# Fitting an antibody to a charged helix-turn-helix surface

How can an antibody grip a surface where acidic and basic side chains alternate with small hydrophobic patches? It must cover the nonpolar groups while giving partners to any charges it takes out of water. That is the problem posed by this site on the helix-turn-helix type 11 domain-containing protein from Bacteroidales bacterium Barb6.

Target sequence: MKLLEKLERMHRIHKLIKLEATGTPEEFAERLNLKRRQVYNILNELRDIGADIQYNTVSRTYYYKNDFDMEIRIGKYSR

Starting antibody Fv: VH: QVQLKQSDAELVKPGASVKISCKASGYNFTKGEMHWVKQKPEQGLDWIGYIQPQVGWKKYNEKFKDKVTLTADKSSSTASMHLNSLTSEDSAVYFCKRSYRNGIYWGQGTTLTVSS VL: DILMTQSHKFMSTSVGDRVSITCKASQDISNHFAWYQQKPGRSPKVLIYSTSNRYTGVPDRFTGSGSGTDFTLTISNVQSEDLTDYFCQQTYSSPVTFGVGTKLELK

Predicted complex (target, then binder):
Amino acid sequence: MKLLEKLERMHRIHKLIKLEATGTPEEFAERLNLKRRQVYNILNELRDIGADIQYNTVSRTYYYKNDFDMEIRIGKYSR
Amino acid sequence: QVQLKQSDAELVKPGASVKISCKASGYNFTKGEMHWVKQKPEQGLDWIGYIQPQVGWKKYNEKFKDKVTLTADKSSSTASMHLNSLTSEDSAVYFCKRSYRNGIYWGQGTTLTVSS
Amino acid sequence: DILMTQSHKFMSTSVGDRVSITCKASQDISNHFAWYQQKPGRSPKVLIYSTSNRYTGVPDRFTGSGSGTDFTLTISNVQSEDLTDYFCQQTYSSPVTFGVGTKLELK
């Protein structure tokens, strides 16, 4: 998998967690067209860079327990 | 204060369609999911499905996928449930419901009566 | 689909008594389980979430216990306002499913 594709996938997962709109782990993987292990690995990569990702059984979603945000900027800069 | 205000009771004829609405206030409508639940008199609760207002993701209970269409309008903070081809089996009270973290919030319910 | 079974549709009790309402899941749902109370003409009100956590504002006489497949709501010192309907719910998998309910009535 190309680096850019991986970053896009990670950013999409990040946005859904931030929206608190992932559904159950199975629903999340299904929606992303990924295997459950692939989603789990990306969640762990987000944890490795500082996210505190928890799962809430009442609202049935992954969410950030901490104030985690990420921005990925790719392009030319004028300085 | 989180509030979910549902539209008024409906009396409709078999074969018609109806829209039941749920206006949200007191929170960011785009966060989380809006769920819908059906309750017939003296029967249990049936989960219909949910919609995510920002991305438009939906999940339907298979029992309802051909009966129900869920929509959400961000500008009015209103989720809606459209029921088609109504029969007497659709007569029930319908609830919208939101869970956020450990918070659980229900609309007041909308009574739908389908009679000839 | 996960079937939630409440074995008793009706239970009789007296004010001041202790009563236990049970719910069984057709498979292990861990602690993804809640108890609701519903009075006639009103929306469901959550009593217990995640099996044993009392929701804000719910009196101490309501206690949730169990795990996996077997869950219990215990009401100590039953009050007259407790004589109503109680439902269990699982949120482990879609579709979300509910028990058919147990009506607690005056003996």

Every structure and binding effect described here is computed, not measured. Numbering is sequential along each chain. Antibody residues are marked VH or VL, and unmarked residues are the target's. Each mutant is compared with its parent, the best design so far.

## VH I104L

VH Ile104, in CDR-H3, rests against the target's Val58. Does it matter where this side chain branches?

The mutant scores about level with the parent, which stays. Leucine covers Val58 too, so either shape seems to serve.

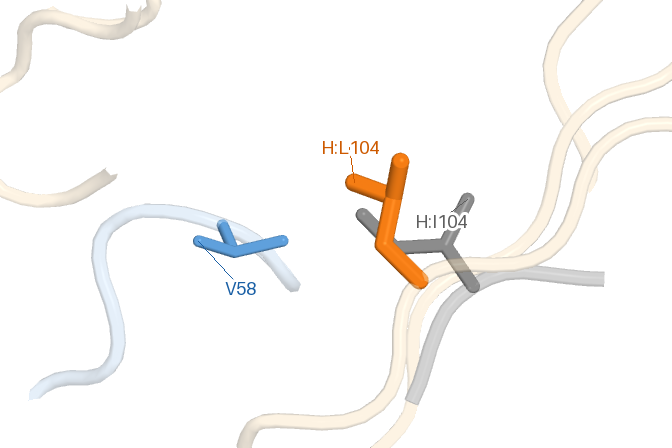
VH I104L beside target Val58, with the old side chain gray, the new one orange and the target blue. Here and below, any dashes link polar atoms that lie close in one sampled model; the text follows the consensus of the predictions, so the two can differ.

## VH E33D

VH Glu33, in CDR-H1, only grazes Ala21, Thr22, Gly23, Ser59 and Arg60. What does a shorter acid do?

Predicted binding hardly changes, and the parent stands. Aspartate forms a salt bridge with Arg31, which may only repay the cost of shedding water.

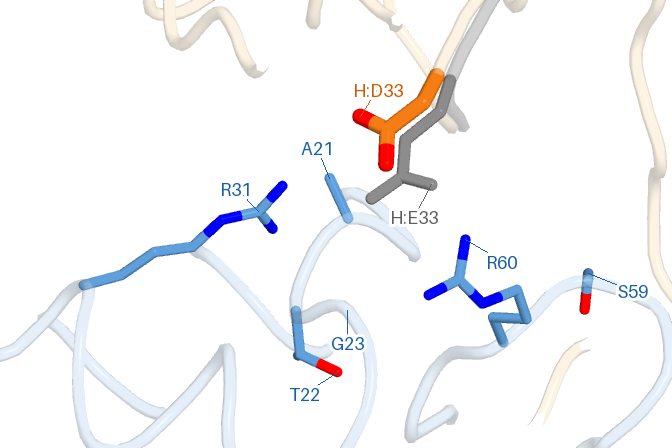
VH E33D with target Ala21, Thr22, Gly23, Arg31, Ser59 and Arg60.

## VH H35Y + VL Y49G

VH His35, in CDR-H1, brushes Arg60, while framework VL Tyr49 lies against Val58. What if one grows and the other loses its side chain?

The pair is expected to be neutral and is not kept. VH Tyr35 skims Ser59 and Arg60, and VL Gly49 scarcely reaches Val58. New salt bridges, VH Glu33 to Arg31 and VH Lys59 to Glu27, may offset the lost packing.

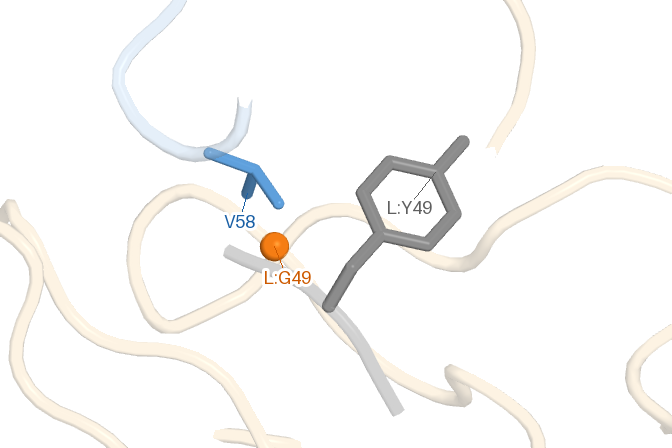
VL Y49G beside target Val58.

## VL S93T

VL Ser93, in CDR-L3, has no lasting contact with the target. What does an extra methyl group do?

The score is essentially unchanged, so the parent remains. Threonine also stays clear of the target, which probably explains the indifference.

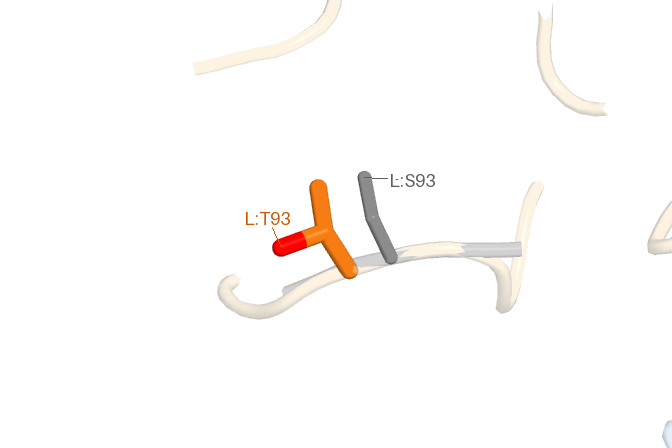
VL S93T, with no target residue near enough to show.

## VL Y49R

Can arginine stand in for VL Tyr49 against Val58?

This mutant is inferior by the score and is dropped. Arginine makes little contact with Val58, and VL Val96 loses its packing against Arg60. Since glycine is tolerated here, at least alongside VH H35Y, the trouble may be a bulky charge beside a hydrophobic group, more than the missing ring.

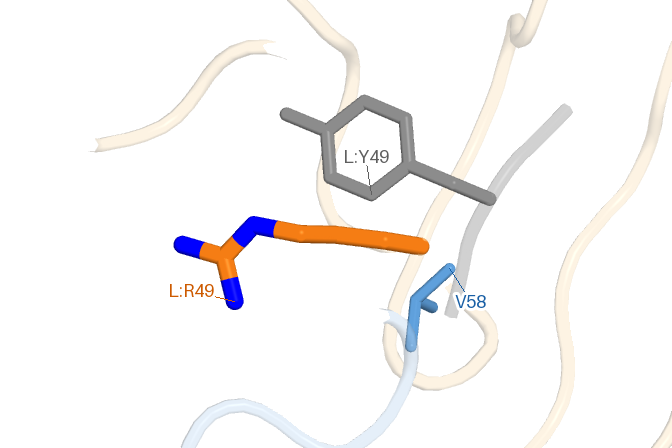
VL Y49R beside target Val58.

## VH S99R + VH R101G

In CDR-H3, VH Ser99 sits against Val58 and Ser59. VH Arg101 forms a salt bridge with Glu20, leans on Tyr63 and makes a backbone hydrogen bond with Asn56. Can the arginine move two places along the loop?

The move is expected to hurt badly and is rejected. No reliable bound arrangement emerges, so the new contacts are unknown. Losing the salt bridge and crowding the serine's place are both plausible causes.

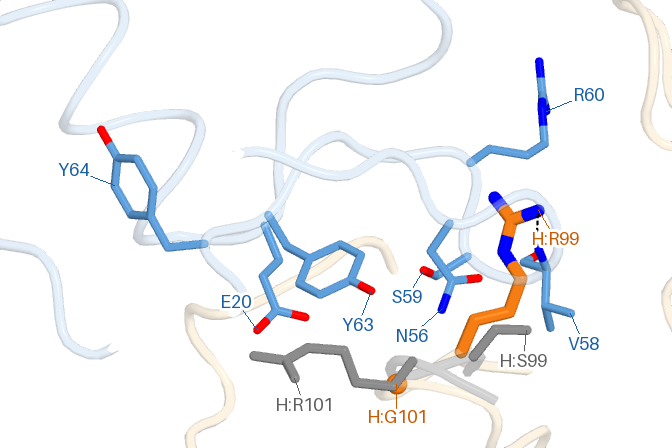
VH S99R + VH R101G with target Glu20, Asn56, Val58, Ser59 and Tyr63.

## VH G32Y

The backbone of VH Gly32, in CDR-H1, hydrogen-bonds to the backbone of Leu19. What happens when it carries an aromatic ring?

By the score, the mutant is far inferior, and the parent stays. The modelled antibody has no dependable placement on the target. Perhaps tyrosine cannot fit where two backbones approach so closely.

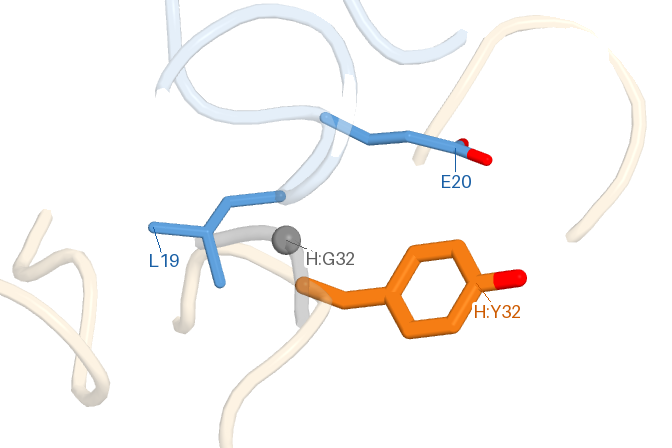
VH G32Y laid onto the parent's pose, near target Leu19 and Glu20.

## VH G32S

How does serine fare in place of the same glycine, next to Leu19?

It is expected to help, and this mutant becomes the parent. VH Ser32 loses the Leu19 bond and has no steady target contact. Elsewhere, Arg60 gains a salt bridge from VH Glu33 and a hydrogen bond from VH His35, and VH Tyr50 settles against Glu27, while some packing on Ser59 and Arg60 disappears. The benefit seems indirect: a small side chain may shift the loop without obstructing it.

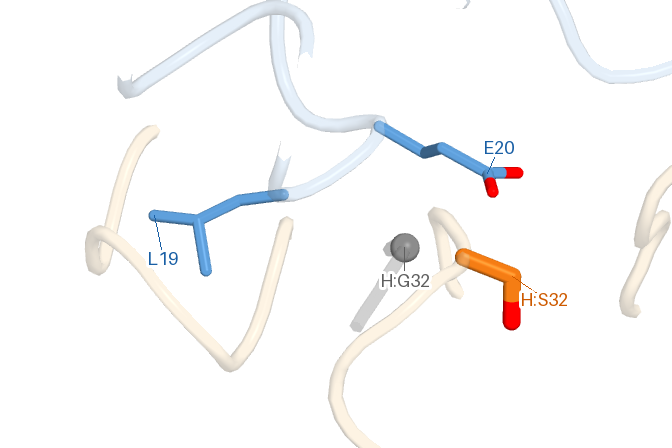
VH G32S near target Leu19 and Glu20.

## VH Y50D

VH Tyr50, in CDR-H2, now lies against both Glu27 and Arg31 and hydrogen-bonds to each. Can aspartate take its place?

The mutation is expected to hurt and is discarded. Aspartate only grazes Arg31, and the bonds from VH Glu33 and VH His35 to Arg60 vanish. A short acid probably lacks the reach, and its charge suits only one of the two partners.

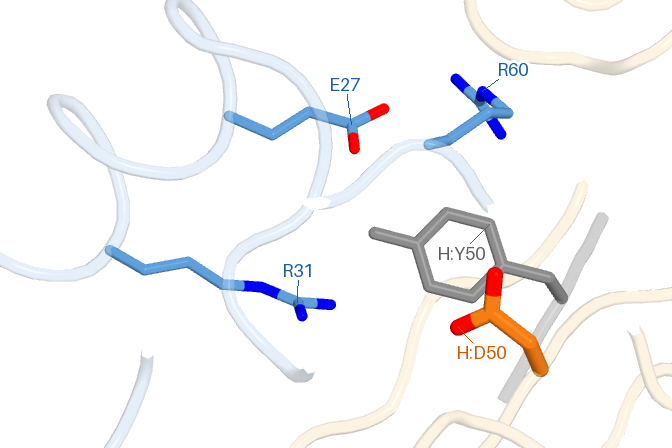
VH Y50D with target Glu27, Arg31 and Arg60.

## VH Y50G

What if VH Tyr50 becomes glycine, leaving neither ring nor charge beside Glu27 and Arg31?

This too is inferior by the score, so tyrosine stays. Glycine has no stable contact, and the same two bonds to Arg60 are lost as VH Glu33 turns to Arg31. Together, the two replacements suggest that the tyrosine itself matters.

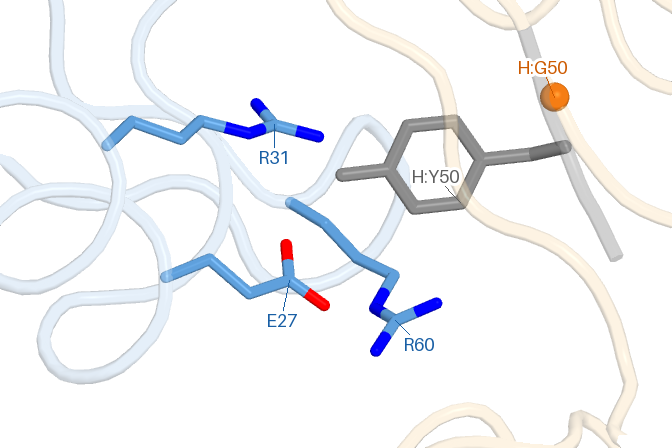
VH Y50G with target Glu27, Arg31 and Arg60.

## VH Y100E + VL H32N

VH Tyr100, in CDR-H3, lightly touches Glu20 and Ser59, and VL His32, in CDR-L1, rests on Thr57. What follows when both rings give way to smaller polar groups?

The mutant ties with the parent and is set aside. VH Glu100 skims Val58 and Ser59, while VL Asn32 still covers Thr57. VH Asn102 loses its hydrogen bond to Asn56, but VH Arg101 gains packing on Asn56 and Tyr63. Neither ring appears essential.

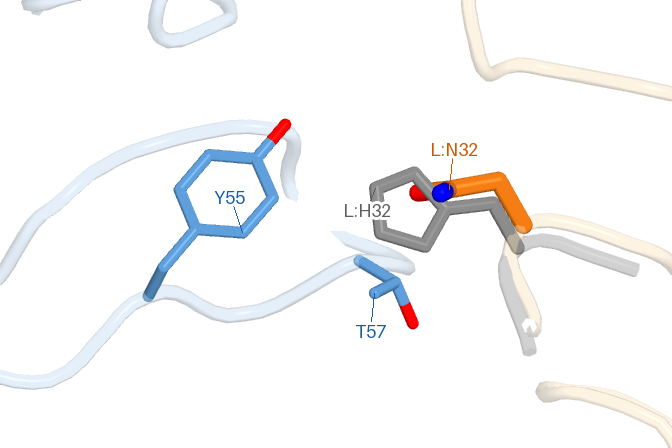
VL H32N with target Tyr55 and Thr57.

## VL P95V

VL Pro95, in CDR-L3, makes no persistent contact with the target. Does valine there change anything?

The mutant is superior by the score and becomes the parent. Valine also stays off the target, but VL Thr91 regains its packing on Arg60, VL Ser93 makes a backbone hydrogen bond to that arginine, and VH Ser99 returns to Ser59. Polar links are lost from VH His35 to Arg60, VH Lys59 to Glu30 and VL Ser94 to Glu27. Removing proline's backbone constraint may let CDR-L3 fit around Arg60.

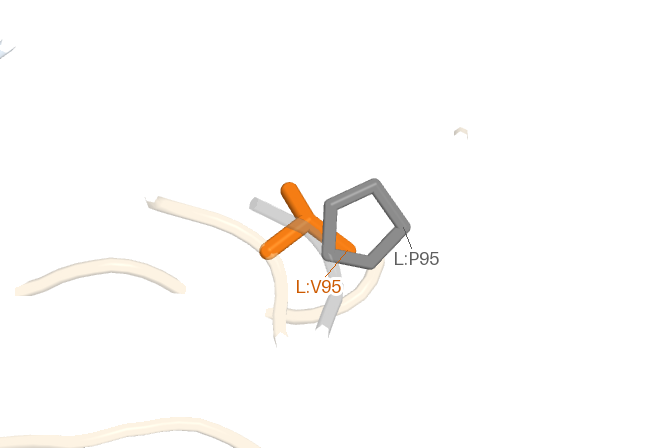
VL P95V, with no target residue near enough to show.

## VH R101Y + VH N102F

VH Arg101 pairs with Glu20 and makes a backbone hydrogen bond with Asn56, and its CDR-H3 neighbor VH Asn102 also hydrogen-bonds to Asn56. How do two aromatics compare?

They are expected to hurt greatly and are not kept. VH Tyr101 lies against Tyr63 and makes a backbone hydrogen bond with Ser59, but cannot form the salt bridge. VH Phe102 finds no steady partner. Both mutants lacking VH Arg101 fare very poorly, which points to its charge, though each carries a second mutation.

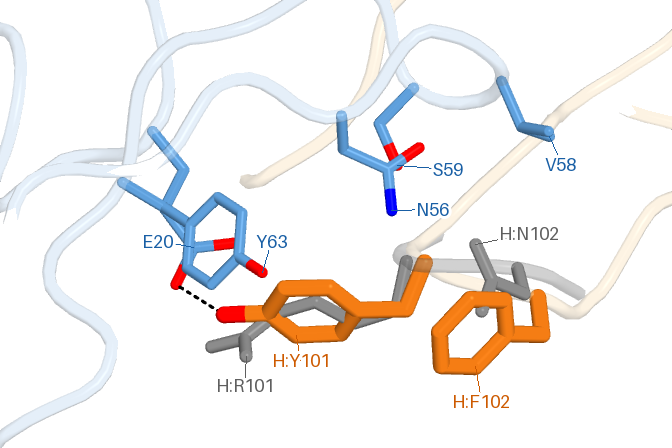
VH R101Y + VH N102F with target Glu20, Asn56, Val58, Ser59 and Tyr63.

## VH W57Y + VL S93N

VH Trp57, in CDR-H2, covers Leu16, Thr22 and Arg31, while VL Ser93 has its backbone bond to Arg60. What do tyrosine and asparagine make of these places?

The pair is inferior by the score, and the parent stands. VH Tyr57 keeps only Arg31, and neighboring VH Lys58 loses its backbone bond to that residue. VL Asn93 merely brushes Thr24, Glu26 and Arg60. Uncovering Leu16 or loosening the hold on Arg60 could each be responsible.

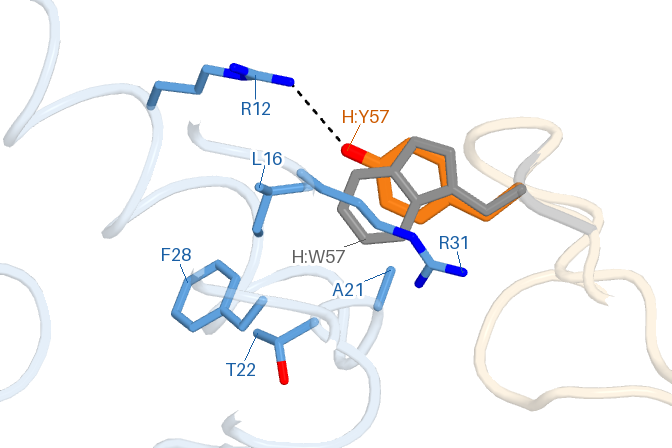
VH W57Y with target Leu16, Thr22, Phe28 and Arg31.

## VH N102D

VH Asn102 hydrogen-bonds to Asn56. What if its amide becomes an acid?

Little change in binding is expected, and the parent is retained. Aspartate loses the bond, while VH Tyr100 gains packing and a hydrogen bond with Glu20. The link to Asn56 seems replaceable, which adds to the suspicion that VH Arg101 is the more important of the two neighbors.

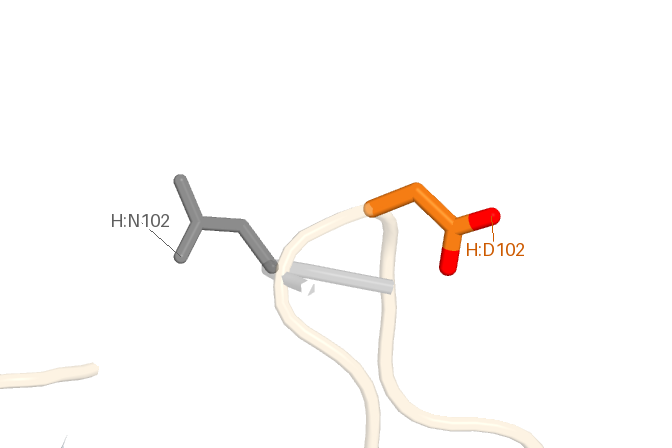
VH N102D, with the parent laid onto the new pose and no target residue near enough to show.

## VH W57F + VL S94G

VH Trp57 lies on Leu16, Thr22 and Arg31. VL Ser94, in CDR-L3, touches Glu27 and makes a backbone hydrogen bond to Arg60. What comes of trimming both?

The pair is expected to help and is carried forward. VH Phe57 keeps Leu16 and Arg31, VL Gly94 keeps the Arg60 bond, and VH Lys59 comes to rest on Glu27. The VH Lys58 bond to Arg31 is lost again, so it seems dispensable. A fully nonpolar ring may suit Leu16, and glycine may ease the loop's turn, but neither mutation is tested alone.

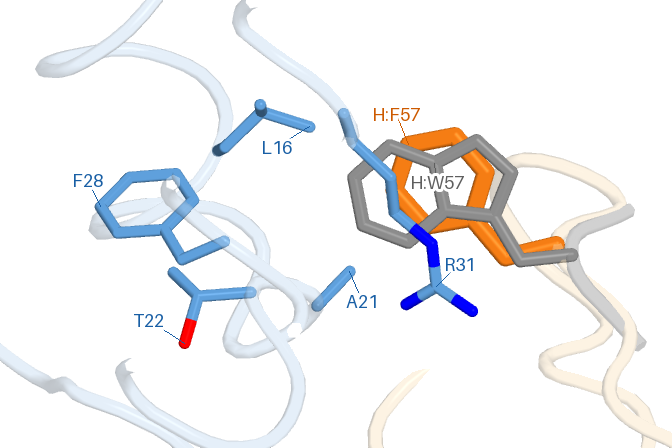
VH W57F with target Leu16, Ala21, Thr22, Phe28 and Arg31.

## VH G32S + VH W57F + VL S94G + VL P95V

The best design overall carries these four mutations and is far superior to the start by the score, with a confidently predicted interface.

Final antibody Fv: VH: QVQLKQSDAELVKPGASVKISCKASGYNFTKSEMHWVKQKPEQGLDWIGYIQPQVGFKKYNEKFKDKVTLTADKSSSTASMHLNSLTSEDSAVYFCKRSYRNGIYWGQGTTLTVSS VL: DILMTQSHKFMSTSVGDRVSITCKASQDISNHFAWYQQKPGRSPKVLIYSTSNRYTGVPDRFTGSGSGTDFTLTISNVQSEDLTDYFCQQTYSGVVTFGVGTKLELK

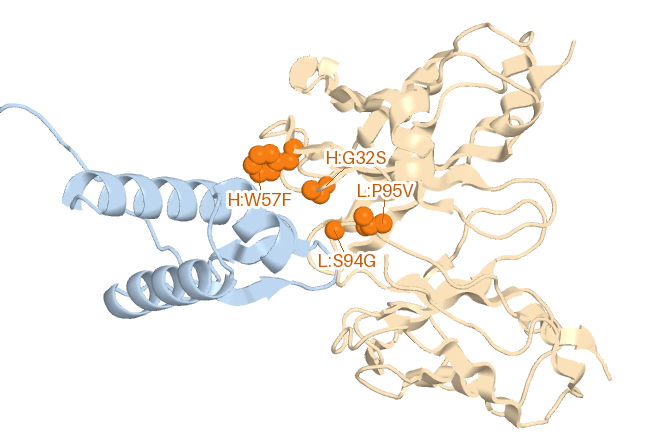
The final complex, with the target pale blue, the antibody pale orange and the side chains that differ from the start as orange spheres.

## What this target wants

The predictions favor arginine at VH 101 to pair with Glu20, tyrosine at VH 50 to bridge Glu27 and Arg31, and a hydrophobic ring such as phenylalanine at VH 57 to cover Leu16. Arg60 is held by VH Glu33 and by backbone bonds from VL 93 and 94, in a loop that scores best with glycine at VL 94 and valine at VL 95. Val58 is covered by VL Tyr49, VH Ser99 and either isoleucine or leucine at VH 104. Serine is preferred at VH 32, showing that residues off the target can still matter.

They disfavor a bulky ring at VH 32, arginine at VL 49 and short replacements for VH Tyr50. On the less certain evidence of paired mutations, they also argue against VH W57Y + VL S93N and against any CDR-H3 that gives up VH Arg101.